# Side-chain replacements in an antibody Fv against a PqqD family protein

The target is a PqqD family protein from Ornithinimicrobium cryptoxanthini.

Target sequence: MTTRYQRPDHLGLIEMDGEADTWPSAYLAILPAGPIHTLDPTGYLIWCTAVDVGEETEVIAEVCVITGETAGHIGADVTAFLGELVRMGLLKAGPES

Starting Fv, numbered sequentially along each chain: VH: EVQLVESGGGLVQPGGSLRLSCAASGFDEDEVFMSWVRQAPGKGLEWVATIFLDIGLIYYLDSVKGRFTISRDSSKNTLYLQMNSLRAEDTAVYYCAPINAKPPGYWGQGTLVTVSS VL: DIQMTQSPSSLSASVGDRVTITCKASQNKKYYQAWYQQKPGKAPKTLIYLGKKLDTGVPSRFSGSGSGTDFTLTISSLQPEDFATYFCLQVRFRRSTFGQGTKVEIK

Modelled complex:
């Protein structure tokens, strides 16, 4: 089963400076009145890759490329967190068509 | 020390085929990614193909898509590049490259493919 | 697809010089960058991966930096063994893209 993710409309995003050699963190909210969500470096990395590549298996692959982790180690956690991002309204999910 | 050894290069006519092999000694992981990179004589480096076995993803340089096939025999820790319908512009040294590994490993010495009438 | 534009294409420098090589990516993928060194007739050697992490055995005079789409390899004090061609790479599973290379020559 393959899920495709997209950036939602009206999303506000502020990227925060990270430590050297780490992924940044970010504040995200659906404008004008949605709650503010904070993504730590790992969460923001997953969100960025989801918006960039869209397709869930490719998201897992990109996260593996960036982090050096294996899909067997982190794949389920990435999929679960993508589901959390959709539930928070920070990603839109659907089949690829 | 982990070593990558490419083989299978040679002289071939346009339209011909070759199969390149990359053997890894001491490969102990089902590697996250393995890639082929080539370098034409006197030119820069060009990525050719990547395979990510864990999730079944394979990507090719547009100019080789449909002509080249990357594959892996996990029982022998061997990466292959089947090259069909070869063209003069495919002439290059082909490297089995650890460009996706973390930490990076060592590049092999490369294998020369010459496509010439 | 991501294009990598590397500059300069060549430079001449003396031992002890500070050398800076830049690479511009067409898209912001700052953690995907790697840097490679290649001497004539030899295979490439990894210098830097994940933007700024030195590979094992790479001298500390090499450093990588970058923000957004602009990435830099710096050699703080050029040594005789550093005369080589340098390539940047945007590493991805889908498509990895090398810069055109920078040849560092002895002056």
């Amino acid at each position: 089963m393959t899920t495709r993710y997209q950036r939602p409309d009206h999303l506000g995003l502020i990227e925060m400076d990270g430590e050297a050699d780490t992924w940044p963190s970010a504040y995200l909210a659906i404008l004008p009145a949605g709650p503010i969500h904070t993504l730590d470096p790992t969460g923001y990395l997953i969100w960025c890759t989801a918006v960039d590549v869209g397709e869930e298996t490719e998201v897992i692959a990109e996260v593996c490329v960036i982090t050096g982790e294996t899909a067997g180690h982190i794949g389920a956690d990435v999929t679960a967190f993508l589901g959390e991002l959709v539930r928070m309204g920070l990603l839109k999910a659907g089949p690829e068509s | 020390e982990v070593q990558l050894v490419e083989s299978g290069g040679g002289l071939v006519q346009p339209g011909g085929s070759l199969r390149l092999s990359c053997a890894a000694s001491g490969f102990d992981e089902d590697e996250v990614f393995m890639s082929w990179v080539r370098q034409a004589p006197g030119k820069g480096l060009e990525w050719v193909a990547t395979i990510f076995l864990d999730i079944g993803l394979i990507y090719y340089l547009d100019s080789v898509k449909g002509r080249f096939t990357i594959s892996r025999d996990s029982s022998k820790n061997t990466l292959y590049l089947q090259m069909n319908s070869l063209r003069a512009e495919d002439t290059a040294v082909y490297y089995c490259a650890p460009i996706n590994a973390k930490p990076p490993g060592y590049w092999g010495q490369g294998t020369l493919v010459t496509v010439s009438s | 697809d991501i294009q990598m534009t590397q500059s300069p294409s060549s430079l001449s420098a003396s031992v002890g010089d500070r050398v800076t090589i830049t690479c511009k990516a067409s898209q912001n993928k700052k953690y995907y960058q790697a840097w490679y060194q290649q001497k004539p007739g030899k295979a490439p050697k990894t210098l830097i991966y994940l933007g700024k992490k030195l590979d094992t055995g790479v001298p500390s005079r090499f450093s990588g930096s970058g923000s957004g789409t602009d990435f830099t390899l710096t050699i703080s004090s050029l040594q005789p063994e550093d005369f080589a061609t340098y390539f940047c790479l945007q590493v991805r599973f889908r498509r990895s893209t090398f810069g055109q290379g920078t040849k560092v020559e002895i002056k």

All structures and effects described here come from computation, and none has been measured in an experiment.

## CDR-H2 and the surface around target Glu58

Q: Heavy Leu57 packs against target Glu58, and light Lys29 forms a salt bridge with target Asp52. How would you describe the impact of heavy Leu57Phe/light Lys29Ile on binding?

A: Strongly negative, by prediction, so the starting Fv remains the template, the best design so far. No reliable complex emerges. Isoleucine cannot form a salt bridge and phenylalanine may crowd Glu58, but the two effects cannot be separated.

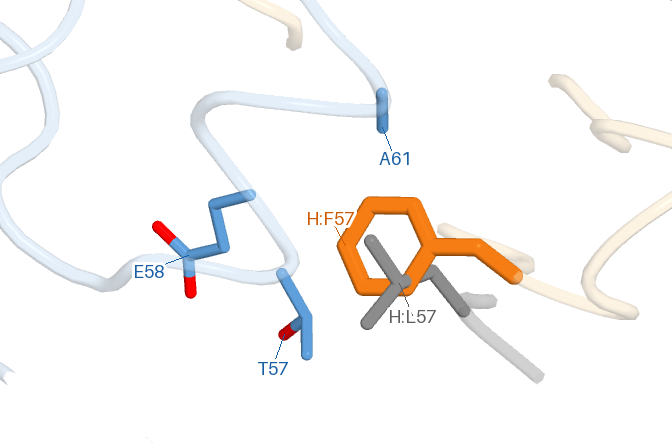
Heavy Leu57Phe, with the old side chain in gray, the new one in orange, and target Thr57, Glu58 and Ala61 in blue. The close-ups each come from a single predicted structure, whose polar contacts are dashed; the text follows the consensus of the predictions, so the two can differ.

Q: Heavy Asp54 grazes target Thr70, Ala71 and Gly72, while heavy Leu57 rests on target Glu58. Is heavy Asp54Gly/Leu57Tyr bad news for binding?

A: Yes, predicted binding suffers, and the template stays. The tyrosine hydrogen-bonds to target Thr57 and packs on it and Glu58, but the glycine makes no lasting contact and heavy Phe52 leaves target Ala61. A more flexible loop or a bulkier neighbour could explain that shift.

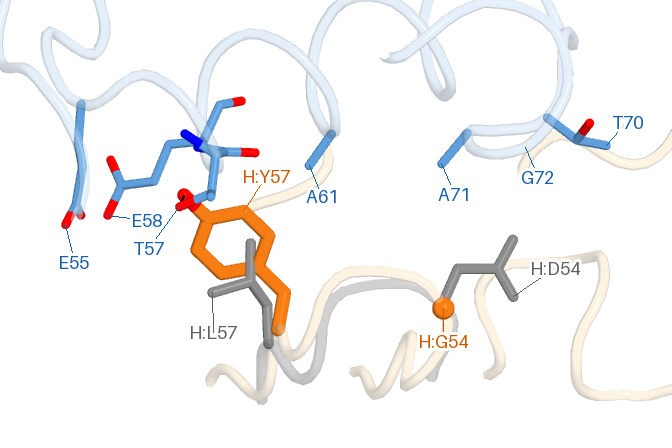
Heavy Asp54Gly/Leu57Tyr with target Thr57, Glu58, Ala61 and Thr70 to Gly72.

Q: Heavy Lys102, in CDR-H3, hydrogen-bonds to the backbone of target Val65 and packs on Gly68. Heavy Leu57 touches target Glu58. How does heavy Leu57Asp/Lys102Ile fare against the template?

A: It fares far worse in the prediction, yields no dependable pose and is dropped. Aspartate would bring a negative charge up to Glu58, and isoleucine has no side-chain hydrogen-bond donor. Either could be costly.

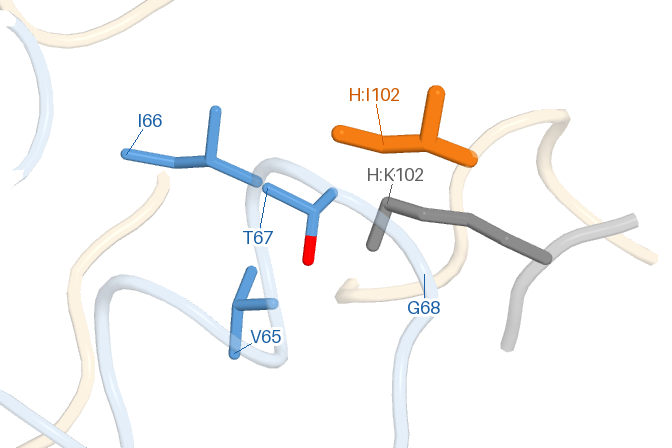
Heavy Lys102Ile with target Val65, Ile66, Thr67 and Gly68.

## CDR-L3, its neighbours and the target's helical face

Q: Light Gly51, in CDR-L2, has no regular contact with the target. Light Phe93, in CDR-L3, packs on target Ala61 and Glu62. Is light Gly51Ala/Phe93Tyr an improvement over the template?

A: Yes, a predicted improvement, and it becomes the template. Tyr93 keeps both contacts, adds target Val53 and Glu58, and makes a backbone hydrogen bond to Glu62. Heavy Phe52 gains target Val65, although light Arg94 loses its salt bridge with Glu58. A ring with a polar tip plausibly suits this partly acidic surface. Ala51 stays off the target, but may help indirectly.

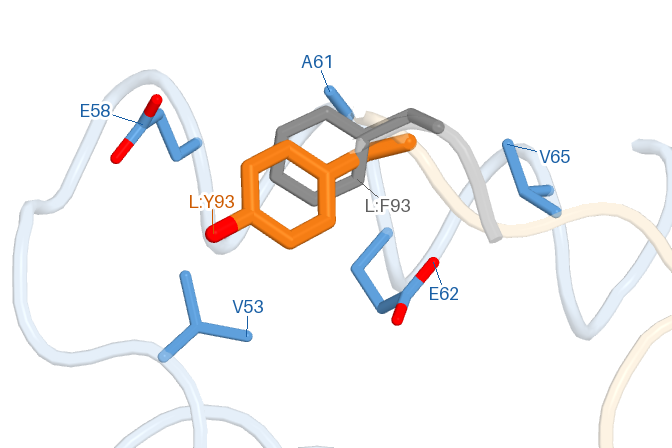
Light Phe93Tyr with target Val53, Glu58, Ala61, Glu62 and Val65.

Q: Light Tyr31, in CDR-L1, now only brushes target Asp52 and Glu62, while light Tyr93 covers Val53, Glu58, Ala61 and Glu62. Does light Tyr31Asn/Tyr93Asp confer improved recognition of the target?

A: No, predicted recognition worsens sharply, and the template is kept. The model finds no convincing pose. Two rings are removed, and the aspartate would face two target glutamates, so lost packing and repulsion are both plausible.

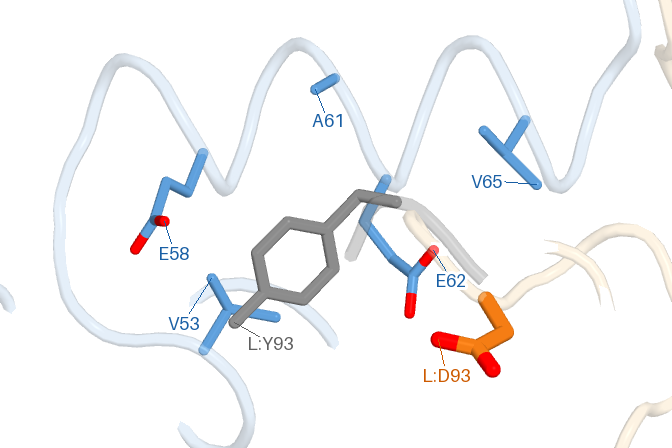
Light Tyr93Asp laid onto the earlier design's pose, with target Val53, Glu58, Ala61 and Glu62.

Q: Heavy Ile55, in CDR-H2, packs on target Ala61 and Ala71, and light Val91 on target Val65. Is the interaction likely to be reinforced by heavy Ile55Glu/light Val91Leu?

A: No, it is likely to be badly undermined, so neither replacement is kept. Leu91 still reaches Val65, whereas Glu55 has no stable contact. The alanines' methyl groups offer a carboxylate nothing to pair with, which makes the glutamate the likelier cause.

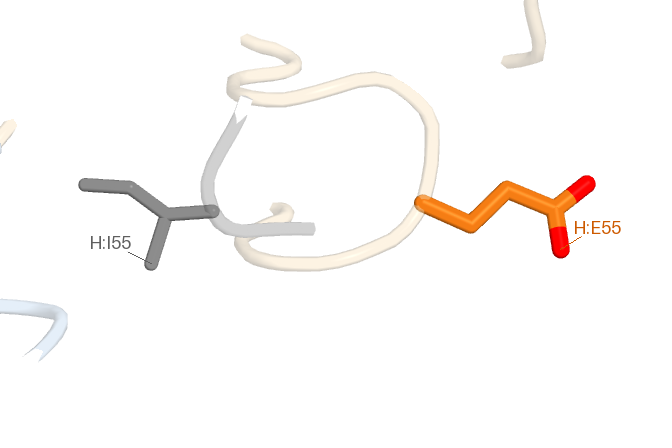
Heavy Ile55Glu, with the old binder laid onto the new pose and no target residue near enough to draw.

Q: Light Arg92 forms salt bridges with target Asp52 and Glu62, both of which light Tyr31 skims. What is the impact of light Tyr31Pro/Arg92Met on binding?

A: Negative, most likely, and the template stands. Met92 hardly reaches Glu62, Pro31 just grazes target Ile66, and heavy Phe33 loses target Cys64. Methionine is long like arginine but uncharged, so the acidic pair loses its partner. Proline may also reshape CDR-L1.

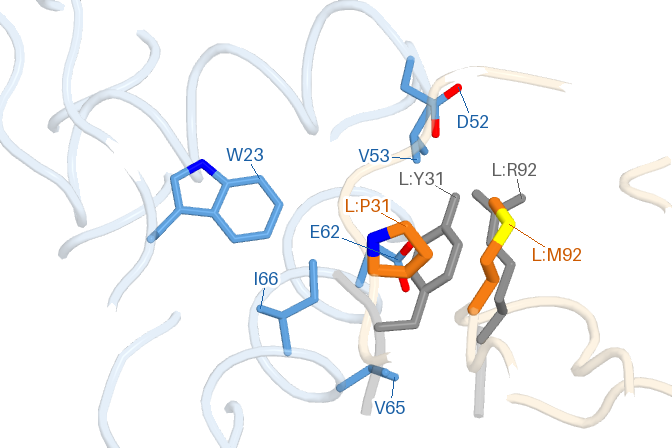
Light Tyr31Pro/Arg92Met with target Asp52, Glu62 and Ile66.

## Around target Cys64 and Ala71, and the light-chain rim

Q: Heavy Phe33, in CDR-H1, packs on target Cys64 and Val65, and heavy Ile55 on target Ala61 and Ala71. Is heavy Phe33His/Ile55Leu bad news for binding?

A: No, good news: predicted binding rises, and this design becomes the template. His33 retains only Cys64, while Leu55 holds both alanines and adds target Thr57 and Ile60. Leucine branches farther from the backbone than isoleucine and may fit this largely nonpolar patch better, though histidine could share the credit.

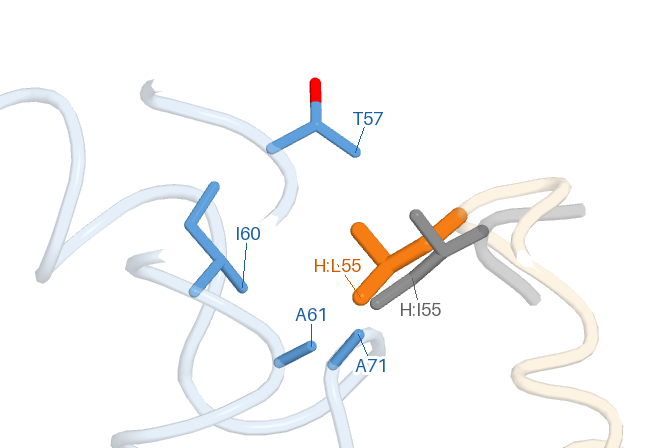
Heavy Ile55Leu with target Thr57, Ile60, Ala61 and Ala71.

Q: Heavy His33 sits against target Cys64, and heavy Tyr59 hydrogen-bonds to target Glu58. How does heavy His33Tyr/Tyr59His fare against the template?

A: It is predicted to fare far worse and is set aside. Tyr33 makes no consistent contact, and His59 scarcely meets Glu58. Heavy Lys102 also loses a salt bridge with target Glu69, and light Lys52 leaves target Asp21. Tyrosine may be too long for position 33, and histidine too short for position 59.

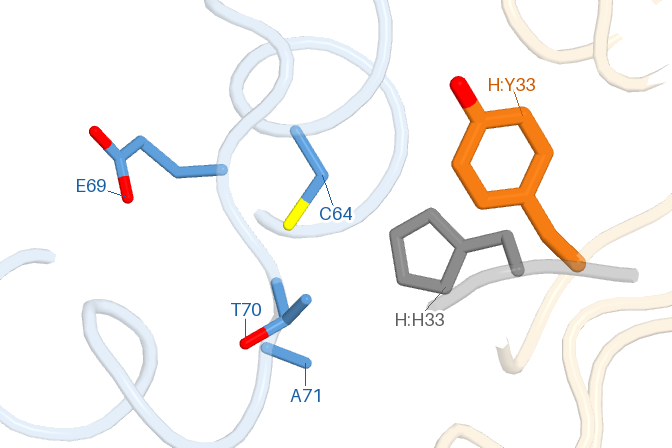
Heavy His33Tyr with target Cys64, Glu69, Thr70 and Ala71.

Q: Light Lys53, in CDR-L2, has no persistent target contact, and light Val91 packs on target Val65. Is light Lys53Arg/Val91Leu an improvement over the template?

A: No, it is on par in the prediction, so the template is unchanged. Arg53 remains off the target and Leu91 keeps Val65. Both replacements preserve the local chemistry. Leucine's apparent tolerance here further implicates heavy Ile55Glu in the earlier loss.

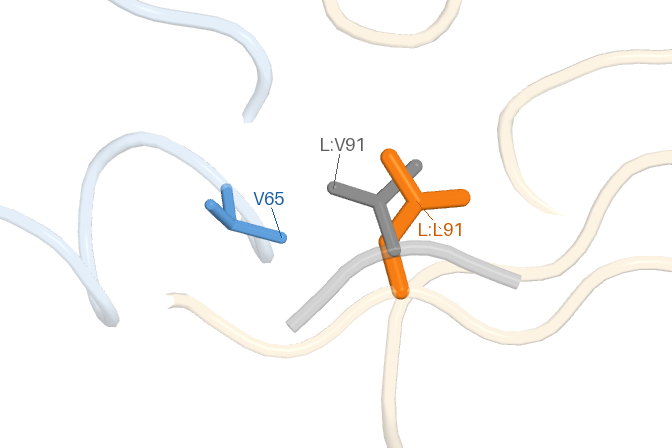
Light Val91Leu with target Val65.

Q: Heavy Asp54 lightly touches target Gly72, and light Lys30 packs on target Trp23 and Pro24. Does heavy Asp54Glu/light Lys30Phe confer improved recognition?

A: No, predicted recognition is about the same, and the template stays. The longer Glu54 packs on target Ala71 and hydrogen-bonds to its backbone. However, Phe30 has no lasting contact, and heavy His33 loses target Cys64. Gains and losses may cancel, or these contacts may matter little.

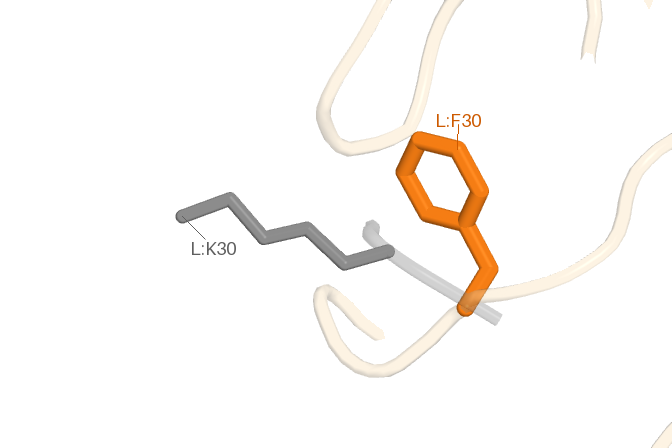
Light Lys30Phe, with the old binder laid onto the new pose and no target residue within drawing range.

## The packing around target Ala61 and Val65

Q: Heavy Leu57 now packs on target Thr57 and Glu58, and light Val91 on target Val65. Is the interaction likely to be reinforced by heavy Leu57Tyr/light Val91Phe?

A: No, it is likely to be severely undermined, and the design is dropped. No trustworthy pose is found. The tyrosine allowed a pose in an earlier design, so crowding by Phe91 is a reasonable suspicion, although the background has changed.

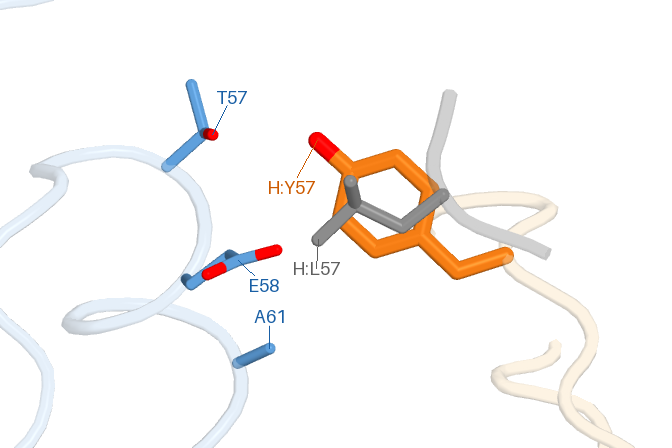
Heavy Leu57Tyr with target Thr57, Glu58 and Ala61.

Q: Heavy Phe52 packs on target Ala61 and Val65, and light Tyr93 spans target Val53, Glu58, Ala61 and Glu62. How would you describe the impact of heavy Phe52Leu/light Tyr93Asp?

A: Strongly negative, most likely, leaving the template in place. The complex cannot be modelled with confidence, as with the previous Tyr93Asp design. Both rings over Ala61 are gone and an acid again faces the glutamates, so the leucine's own effect is unclear.

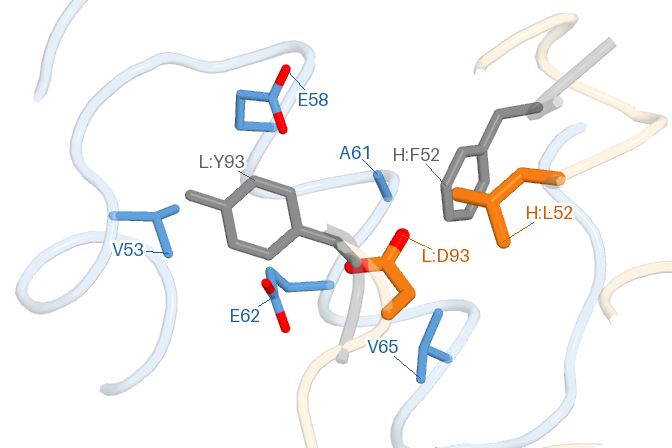
Heavy Phe52Leu/light Tyr93Asp with target Val53, Glu58, Ala61, Glu62 and Val65.

Q: Heavy Phe52 and light Tyr32 both contact target Val65, and Phe52 also covers Ala61. Is heavy Phe52Val/light Tyr32Lys bad news for binding?

A: Yes, predicted binding suffers greatly, and neither replacement is kept. Val52 only brushes Ala61, Lys32 hydrogen-bonds to the backbone of target Thr22, and heavy Lys102 loses its salt bridge with target Glu69. One new polar bond probably cannot make up for two rings leaving Val65.

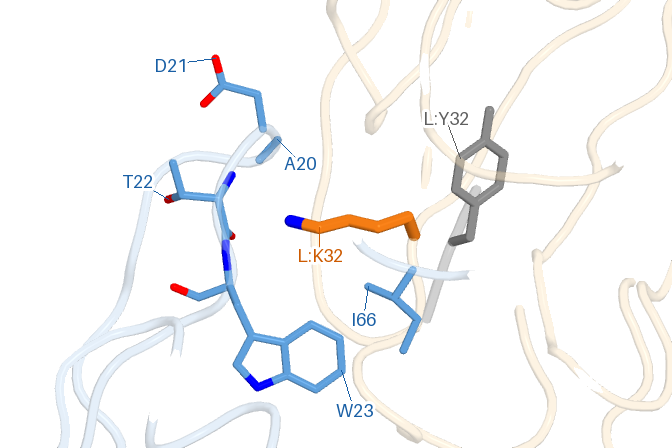
Light Tyr32Lys, with the old binder laid onto the new pose, near target Asp21, Thr22, Trp23 and Ile66.

Q: Heavy Leu57 lies against target Thr57 and Glu58, and light Leu50, in CDR-L2, skims target Ile66. How does heavy Leu57Thr/light Leu50Ser fare against the template?

A: It fares worse by prediction, so the template stays. The new threonine only grazes target Thr57, and the serine makes no regular contact. Both are smaller and more polar than leucine, which probably thins the packing.

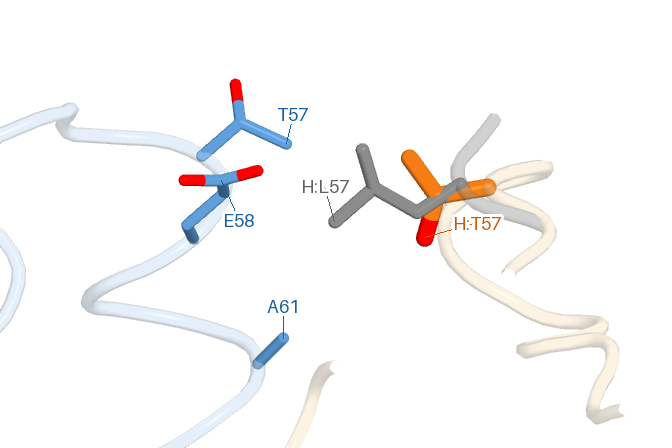
Heavy Leu57Thr with target Thr57, Glu58 and Ala61.

Q: Heavy Leu55 packs on target Thr57, Ile60, Ala61 and Ala71, and light Val91 on target Val65. Is heavy Leu55Asn/light Val91Tyr an improvement over the template?

A: No, it is a large predicted step backward, with no reliable pose, and it is discarded. Asparagine would put a polar amide on a largely nonpolar patch, and tyrosine may overfill the space beside Val65. Both readings agree with earlier designs.

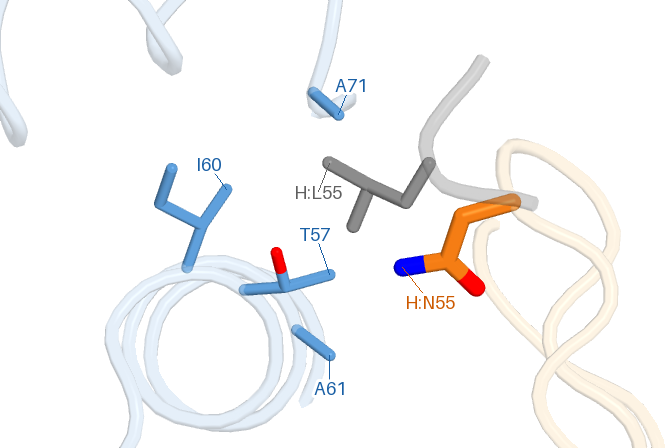
Heavy Leu55Asn with target Thr57, Ile60, Ala61 and Ala71.

## The whole interface

The best design carries heavy Phe33His/Ile55Leu and light Gly51Ala/Phe93Tyr. It is predicted to bind far better than the starting Fv, with moderate confidence in the modelled interface.

Final sequence: VH: EVQLVESGGGLVQPGGSLRLSCAASGFDEDEVHMSWVRQAPGKGLEWVATIFLDLGLIYYLDSVKGRFTISRDSSKNTLYLQMNSLRAEDTAVYYCAPINAKPPGYWGQGTLVTVSS VL: DIQMTQSPSSLSASVGDRVTITCKASQNKKYYQAWYQQKPGKAPKTLIYLAKKLDTGVPSRFSGSGSGTDFTLTISSLQPEDFATYFCLQVRYRRSTFGQGTKVEIK

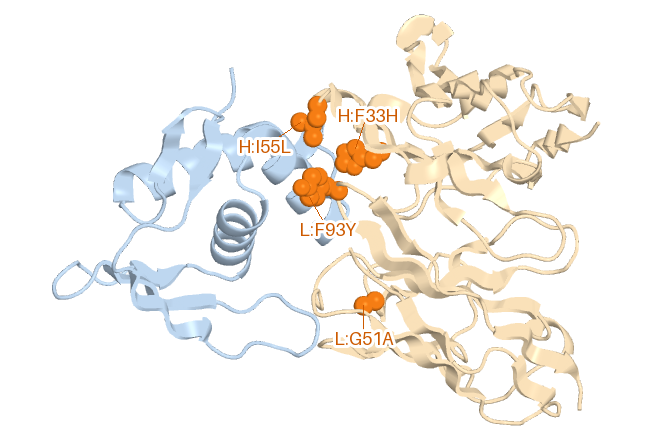
The final complex, with the target in pale blue, the binder in pale orange and the side chains that differ from the start as orange spheres.

Because replacements come in pairs, preferences at single positions are inferences. The predictions favor nonpolar cover for the target's helical face from Thr57 to Val65. That means leucines at heavy 55 and 57, aromatic rings at heavy 52 and light 32, and tyrosine at light 93. Histidine at heavy 33 suits target Cys64, and valine or leucine at light 91 suits target Val65.

Around this core, they favor positive charges and hydrogen-bond donors facing the target's acids: light Arg92 for Asp52 and Glu62, light Tyr31 for Asp52, heavy Tyr59 for Glu58, and heavy Lys102 for Glu69. Light 30, light 53 and heavy 54 appear to allow some variation.

The predictions argue against acids at heavy 57 or light 93, polar side chains at heavy 55, rings at light 91, and giving up the aromatic packing on target Ala61 and Val65.